Sequence Edits at the Interface of a Minibinder for a Polymorphic Toxin Domain

The target is a polymorphic toxin type 27 domain-containing protein from Streptomyces, and the chain used here may be only one domain of it. The binder is a 72-residue minibinder. Every structure and every binding effect below was computed, and none was measured in the laboratory.

Target sequence: MLAGDTPVLVHNSGGCPTDVALGTRKHGLRDFADGKGYTHYLDSDIWEAQVRAAAHNPNVRLHVRLDGFSGSNPSEQFASAYKNGSGGNWFATEREMYHVGKAVRVGDRSWDSITFYRGGAEVKVPMPGFLSGG

Starting binder sequence: GRVRVYYREDGRERVVELPASKLNDFLRRQIERDYDAVDSSEDADGYATFRYVRRDADGRRVAELYVRIKRL

Structure prediction before any mutation:
């Protein structure tokens, strides 16, 4: 038997994502991610763990596509998704935003490290106040 | 498809097989109530490995748990 049961996380073998894209299937996440060469988890049976790991890992560049989110502006789109994802009734993308917000809240990821997009363009999204108060 | 999940619980190695369609619910119920996944990798043999942490009330990491998953 192997003496060590310690798992090895090997990031230099191509099995670790460098850029991860999050967003909704129905509003073009797949084509966006494929065009940029970003990882997406739309077809993954372990998507929640993968998204959570990416959100909490500051070495992963995180790309959030807001197209199709409810809300009249990017800040409302994120805040609404985060709120719903924190509850008991959520769509998968809302759960993704919950994990992104939690990673910021616990200090694993800075808000400014997240790139947000609408309509294929980067957009500035002010950090919601409820994330800064810990 | 089916998956096999390896993790340690209370010092004991656990191995669970289940349908791939049940995997997210299994992880959510079994691991993620108390733990956040904070890192992952996938090796050439098809294992996805996740490092999970539990935090205290101050947000400090106080425990680690590794979960390895193989598609069958």

The site on the target combines a helical face, running from W47 to H56 with K102 and V106 nearby, and loops that include L2, P7 to H11, G15 to P17, D45, I46, N57 and D108. It offers acids (D45, E48, D108), bases (R52, K102) and greasy patches (L9, I46, A49, A53). In the starting model, binder helix 1 lay along D45 to R52, with N24 hydrogen bonding to the target's backbone and R28 paired with E48. Strand 3 placed D36 between R52 and K102, and D39 near H11 and N57. On strand 4, F50 covered I46, A49 and A53, while R55 and the loop residue R61 faced D108. On strand 5, Y66 rested on P7 and L9. This design was the first baseline, and each variant was compared with the baseline of its moment.

1. As a result of N24M + S40L + S41N, predicted affinity decreased sharply, and the baseline stayed. N24, on helix 1, had hydrogen bonded to the target's backbone at D45 and E48 and touched I46 and W47. S40 and S41, on strand 3, had only grazed the loops around L9. The variant gave no trustworthy pose, so its new contacts could not be read. Methionine cannot replace the side-chain hydrogen bonds of N24, which may have contributed.

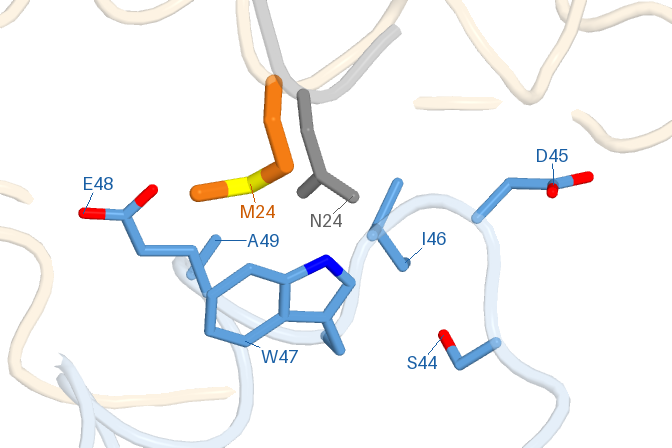
Close-up of N24M laid onto the baseline's pose, with the old side chain in gray, the new one in orange and the target's S44, D45, I46, W47, E48 and A49 in blue. Only one of the repeated predictions is pictured each time, with dashes for its possible hydrogen bonds; only those that persist from model to model count as bonds in the text.

2. Change: A20Y + R28K + A37Q. Predicted effect on the binder's hold on the target: much looser, so the baseline stayed. A20 had touched the target's D45, R28 had paired with E48, and A37 on strand 3 had sat against R52 and A53. No dependable pose emerged. Lysine keeps the positive charge of R28, so a lost charge does not explain the result, and the contacts could not separate the three edits.

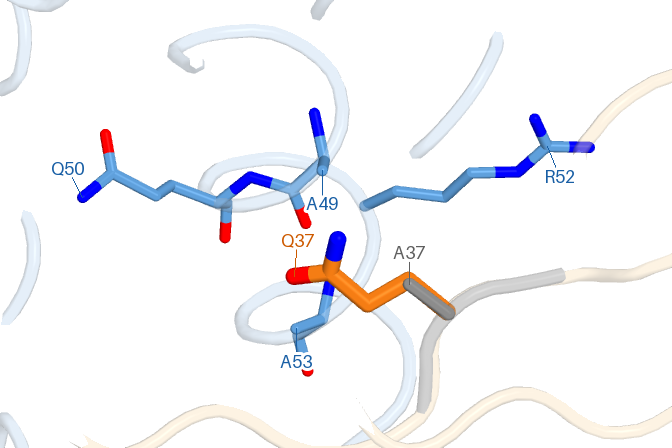
Close-up of A37Q laid onto the baseline's pose, with the target's A49, Q50, R52 and A53.

3. For the N24W + R61H variant, binding to the target probably deteriorated badly, and the baseline was kept. N24 had held the target's backbone at D45 and E48, while R61, in a binder loop, had formed a salt bridge with D108. The model could not place the variant with confidence. Histidine is mostly uncharged at neutral pH, so a weaker attraction to D108 may have been part of the cost, alongside the loss of N24's hydrogen bonds.

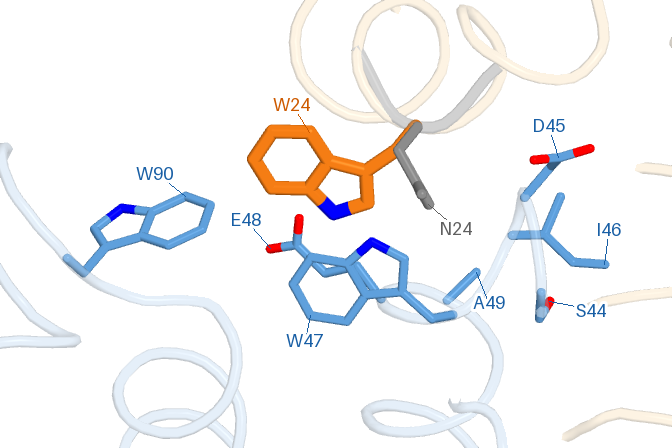
Close-up of N24W laid onto the baseline's pose, with the target's S44, D45, I46, W47, E48, A49 and W90.

4. Predicted binding verdict, L23P + Y35R + R51K in the binder: much worsened, with no change of baseline. L23 on helix 1 had covered the target's I46. Y35 had reached R52 through its own backbone, and R51 had only brushed L9. The variant's pose was too uncertain to interpret. Proline tends to disrupt helices, so L23P is a plausible suspect, though it was never tested alone.

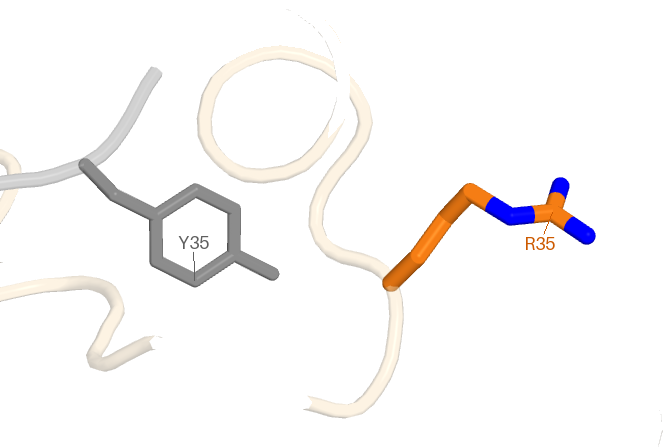
Close-up of Y35R laid onto the baseline's pose, where no target residue is close enough to be drawn.

5. Computed verdict on the N24Q + D36E variant: beneficial, by a plain margin, and it became the new baseline. Q24 kept a hydrogen bond to the target's backbone at E48 and its contact with I46, but gave up the backbone bond at D45 and the contact with W47. E36 kept both salt bridges of D36, to R52 and K102, and added a hydrogen bond to H56. The longer acid probably helped by reaching more of the target without losing its charge, but the two edits were not separated.

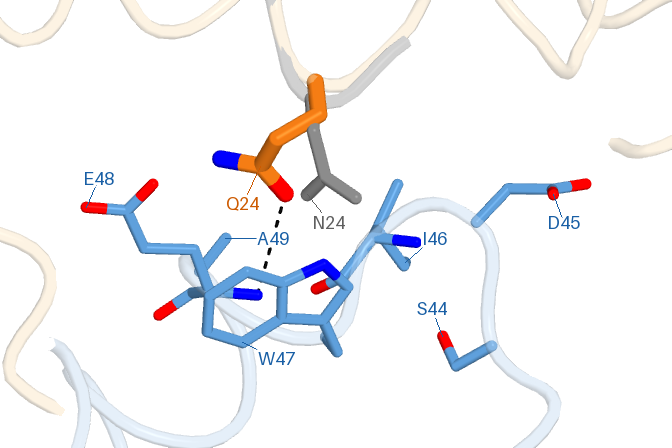
Close-up of N24Q, with the target's S44, D45, I46, W47, E48 and A49.

6. As a result of R28Y + Y66S, predicted affinity decreased greatly, and the baseline stayed. R28 had paired with the target's E48, and Y66 had lain against T6, P7 and L9. Neither replacement kept a steady contact. R71 of the binder gained a hydrogen bond to S44 and a contact with I46, but this did not make up the difference. The likely reason is the joint loss of a charge pair and an aromatic surface.

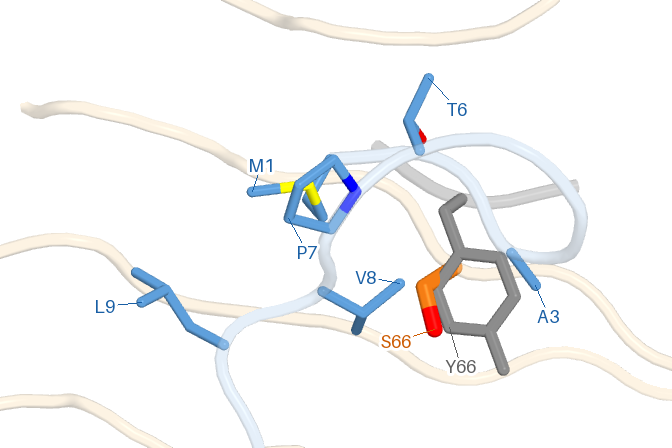
Close-up of Y66S, with the target's M1, A3, T6, P7, V8 and L9.

7. Change: S41R + E42R. Predicted effect on the binder's hold on the target: neither tighter nor looser, so the baseline was retained. R41 settled against the target's C16, where S41 had made only glancing contacts. R42 kept the backbone-to-backbone hydrogen bond with G15 and also touched that residue. Because the bond runs through the backbone, it probably tolerates a change of side chain. Y66 lost its contact with L9, which may have offset the gains.

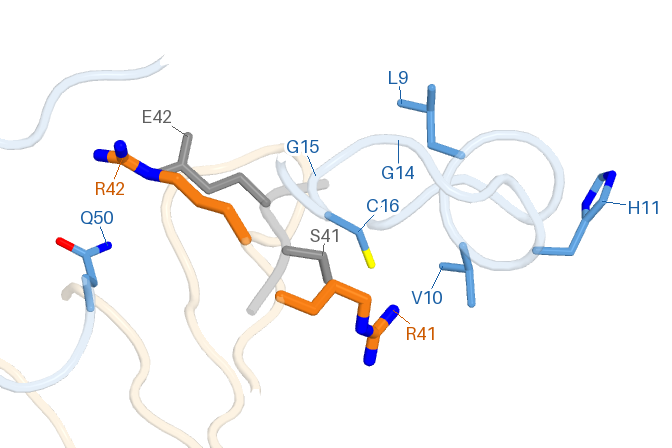
Close-up of S41R and E42R, with the target's L9, V10, H11, G14, G15, C16 and Q50.

8. For the L27S + E42D + Y66V variant, binding to the target probably deteriorated severely, and the baseline remained. L27 had only skimmed the target's I46 and A49, E42 had bonded to G15 through its backbone, and Y66 had covered T6, P7 and L9. No firm pose was predicted. Valine lacks the aromatic ring of Y66, a plausible part of the loss, but the edits came together.

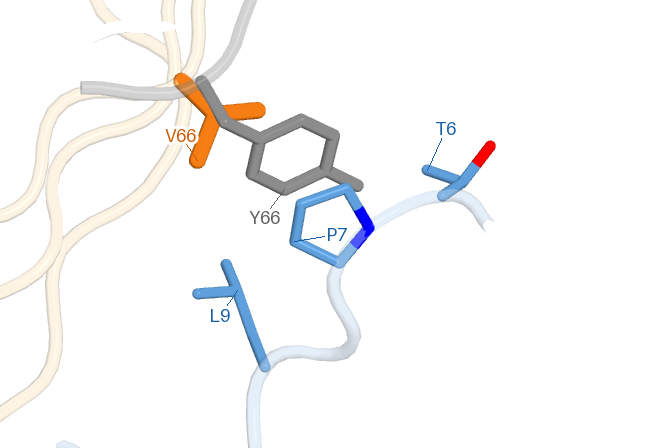
Close-up of Y66V laid onto the baseline's pose, with the target's T6, P7 and L9.

9. Predicted binding verdict, Q24N + E42R in the binder: worsened, by a plain rather than a large margin, and the baseline held. N24 merely grazed the target's D45 to E48, and the hydrogen bond that Q24 had made to the backbone of E48 was gone. R42 again kept its backbone bond to G15. Since E42R had also been part of a neutral variant, the shorter side chain at position 24 is the likelier cause.

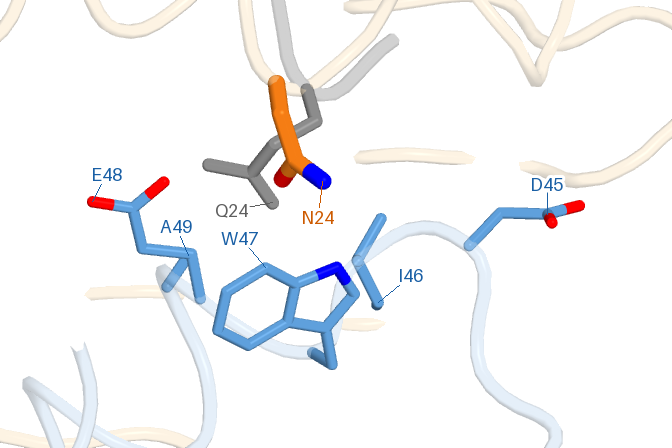
Close-up of Q24N, with the target's D45, I46, W47, E48 and A49.

10. Computed verdict on the A37D + V38I variant: strongly detrimental, leaving the baseline in place. A37 had rested on the target's R52 and A53, and V38, its neighbor on strand 3, on H56. The variant had no reliable pose. An acid near R52 should be attracted to it, and isoleucine is as greasy as valine, so simple chemistry and the known contacts leave this result unexplained.

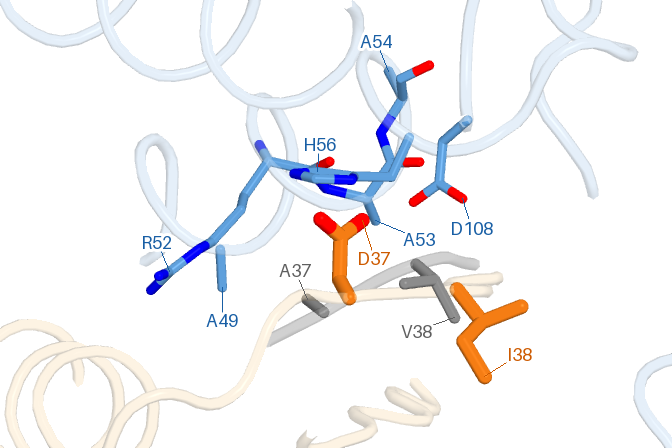
Close-up of A37D and V38I laid onto the baseline's pose, with the target's A49, R52, A53, A54, H56 and D108.

11. As a result of Y35R + E42D + R61E, predicted affinity decreased heavily, and the baseline stayed. Y35 had scarcely met the target's R52, E42 had used its backbone to bond to G15, and R61 had formed a salt bridge with D108. The new pose could not be trusted. R61E would set an acid against the acid D108, and that repulsion may have counted, though the other edits could have contributed.

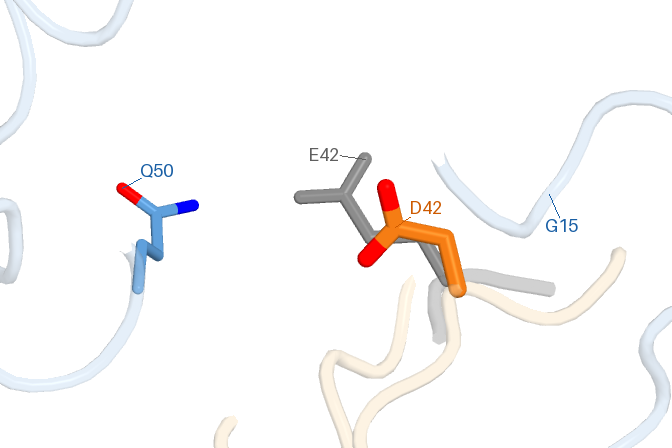
Close-up of E42D laid onto the baseline's pose, with the target's G15 and Q50.

12. Change: E13T + E36R + A37L. Predicted effect on the binder's hold on the target: far looser, so the baseline was unchanged. E13 had just met the target's L2. E36 had been bound to R52, K102 and H56, and A37 had touched R52 and A53. Modelling gave no settled pose. Arginine at 36 would face two positive target residues, so charge repulsion is a reasonable inference for at least part of the loss.

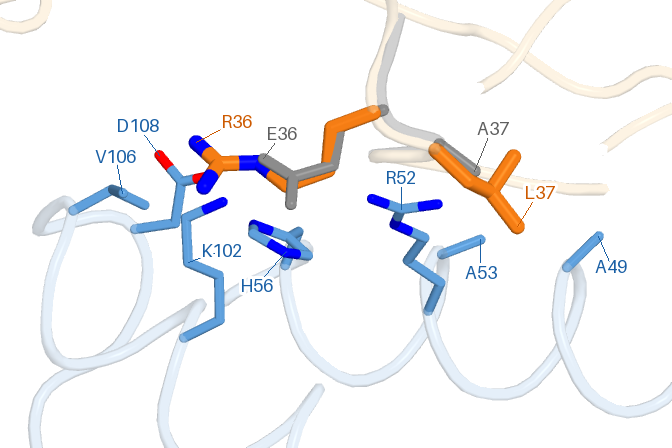
Close-up of E36R and A37L laid onto the baseline's pose, with the target's A49, R52, A53, H56, K102, V106 and D108.

13. For the S40A + E42M + R51Q variant, binding to the target probably deteriorated by a large margin, and the baseline was kept. S40 had made slight contacts with the target's L9, H11 and A53, R51 had grazed L9, and E42 had bonded to G15 through its backbone. The pose was not reliable. With such weak side-chain contacts at stake, the interface does not account for so large a drop.

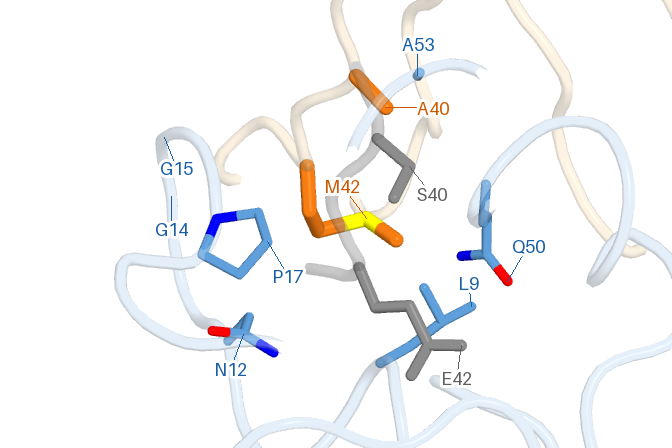
Close-up of S40A and E42M, with the target's L9, N12, G14, G15, P17, Q50 and A53.

14. Predicted binding verdict, E42Y + F50L + R61H in the binder: much worsened, and the baseline did not move. F50 on strand 4 had covered the target's I46, A49, Q50 and A53, and R61 had paired with D108. E42 had contributed its backbone bond to G15. No confident placement was found. Leucine offers no aromatic ring at the center of this greasy patch, one possible reason among three edits.

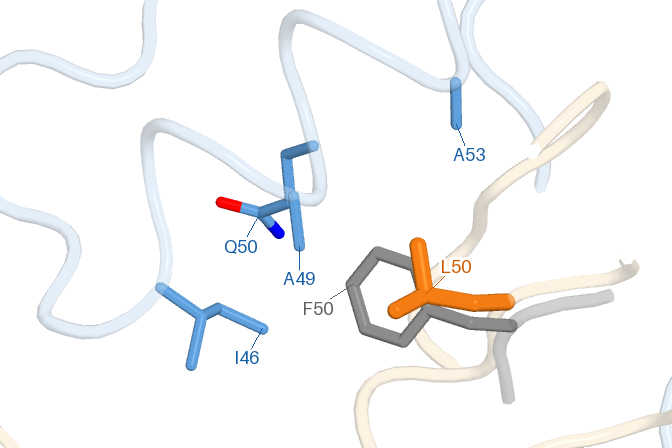
Close-up of F50L, with the target's I46, A49, Q50 and A53.

15. Computed verdict on the A37P + D43S + A48L variant: beneficial, by a large margin, and it became the new baseline. P37 kept the contacts with the target's R52 and A53 and added A49. Position 43 touched nothing before or after, and L48 lightly brushed I46 and Q50. The binder's R71 lost its salt bridge with D45, while E32 no longer sat close to the like-charged E48. Extra nonpolar contact from P37 may have helped, but the contacts are modest for such a gain and the edits were not isolated.

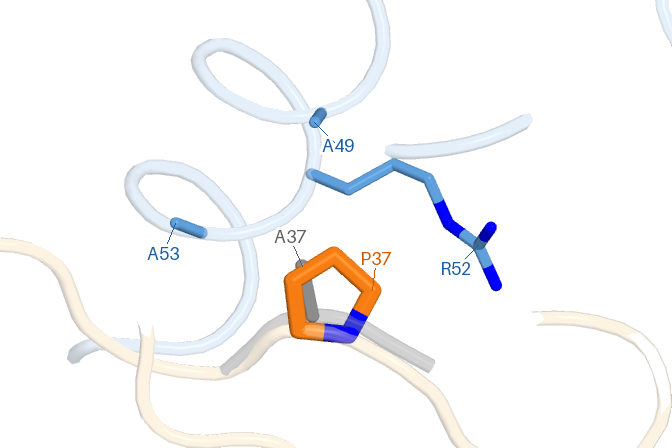
Close-up of A37P, with the target's A49, R52 and A53.

16. As a result of D39E + F50L + R55F, predicted affinity decreased drastically, and the baseline stayed. D39 had bonded to the target's H11 and N57, and R55 had paired with D108; their replacements kept no steady contact. L50 only skimmed A49. The whole pose shifted, and R28 lost its salt bridge with E48. R71 regained its pairing with D45, to little effect. Losing charged and aromatic anchors together is the probable reason.

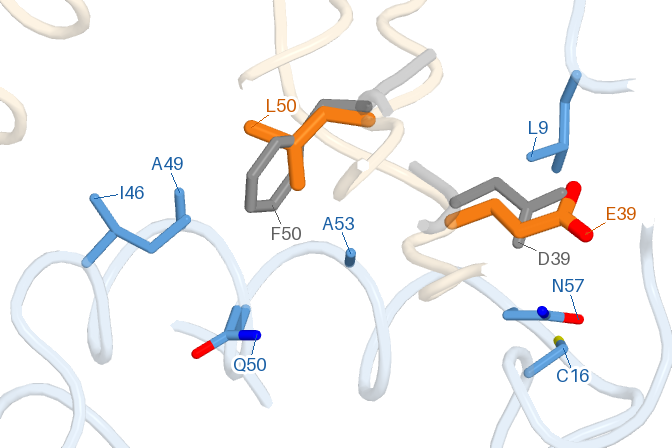
Close-up of D39E and F50L, with the target's L9, C16, I46, A49, Q50, A53 and N57.

17. Change: R28Q + R68K. Predicted effect on the binder's hold on the target: much looser, with the baseline retained. Q28 still hydrogen bonded to the target's E48 but no longer carried a charge to pair with it. K68, on strand 5, lost the contact that R68 had made with L2. D39 also lost its bond to H11, and Y66 its contact with P7. The missing charge at 28 probably contributed, but its share is unknown.

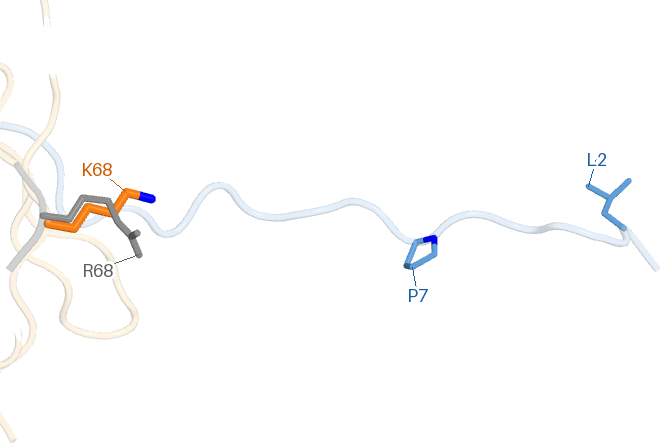
Close-up of R68K, with the target's L2 and P7.

18. For the R28L + P37E + R51Q variant, binding to the target probably deteriorated very markedly, and the baseline remained. R28 had paired with the target's E48, P37 had rested on A49, R52 and A53, and R51 had barely met L9. The model offered no dependable pose. Leucine cannot form a salt bridge with E48, which may explain part of the loss.

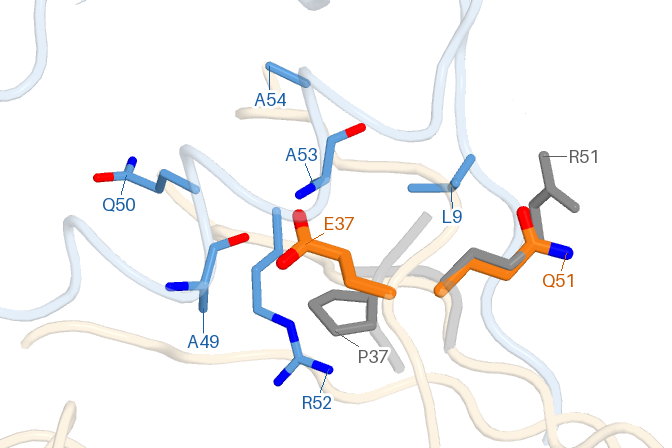
Close-up of P37E and R51Q laid onto the baseline's pose, with the target's L9, A49, Q50, R52, A53 and A54.

The best design overall was therefore the variant from paragraph 15. It carries N24Q, D36E, A37P, D43S and A48L, and is predicted to bind far better than the starting design.

Final binder sequence: GRVRVYYREDGRERVVELPASKLQDFLRRQIERDYEPVDSSESADGYLTFRYVRRDADGRRVAELYVRIKRL

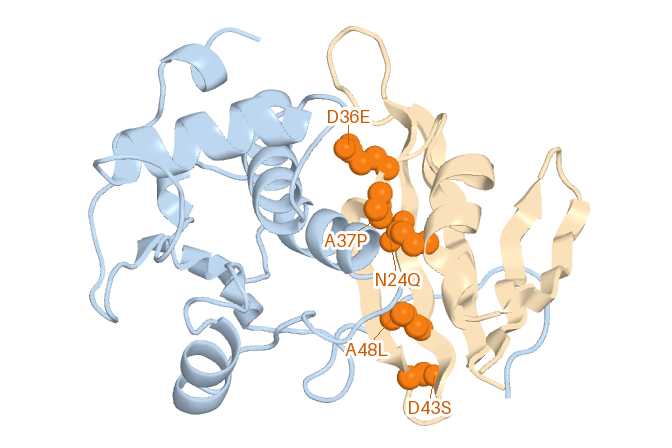
The whole final complex, with the target in pale blue, the binder in pale orange and the side chains that differ from the start as orange spheres.

What does this target want from a binder? The predictions favor a charge-matched frame around a greasy center. At position 36, a long acid suits the target's R52, K102 and H56, and a base is best avoided. At 28, arginine facing E48 is the safest choice: every replacement tried there, even lysine, came with a large predicted loss, though always alongside other edits. Arginine also suits 55 and 61, opposite D108, and aspartate suits 39, near H11 and N57.

In the center, the predictions favor phenylalanine at 50 over I46, A49 and A53, and tyrosine at 66 against P7 and L9. Smaller side chains at either place appeared only in variants that did much worse. Position 24 favors glutamine, whose side chain can bond to the target's backbone at E48. Asparagine served in the starting design but looked weaker later, and methionine and tryptophan appeared only in losing company.

Position 37 favors compact, nonpolar proline, while the polar, acidic and leucine versions all came with large losses. Position 42 mainly contributes its backbone, and arginine there was tolerated in one neutral variant. The broad advice is to keep the charge pairs and the aromatic contacts, and to change few anchors at once. Because most edits were tested in groups, these preferences are best treated as hypotheses to be tested one residue at a time.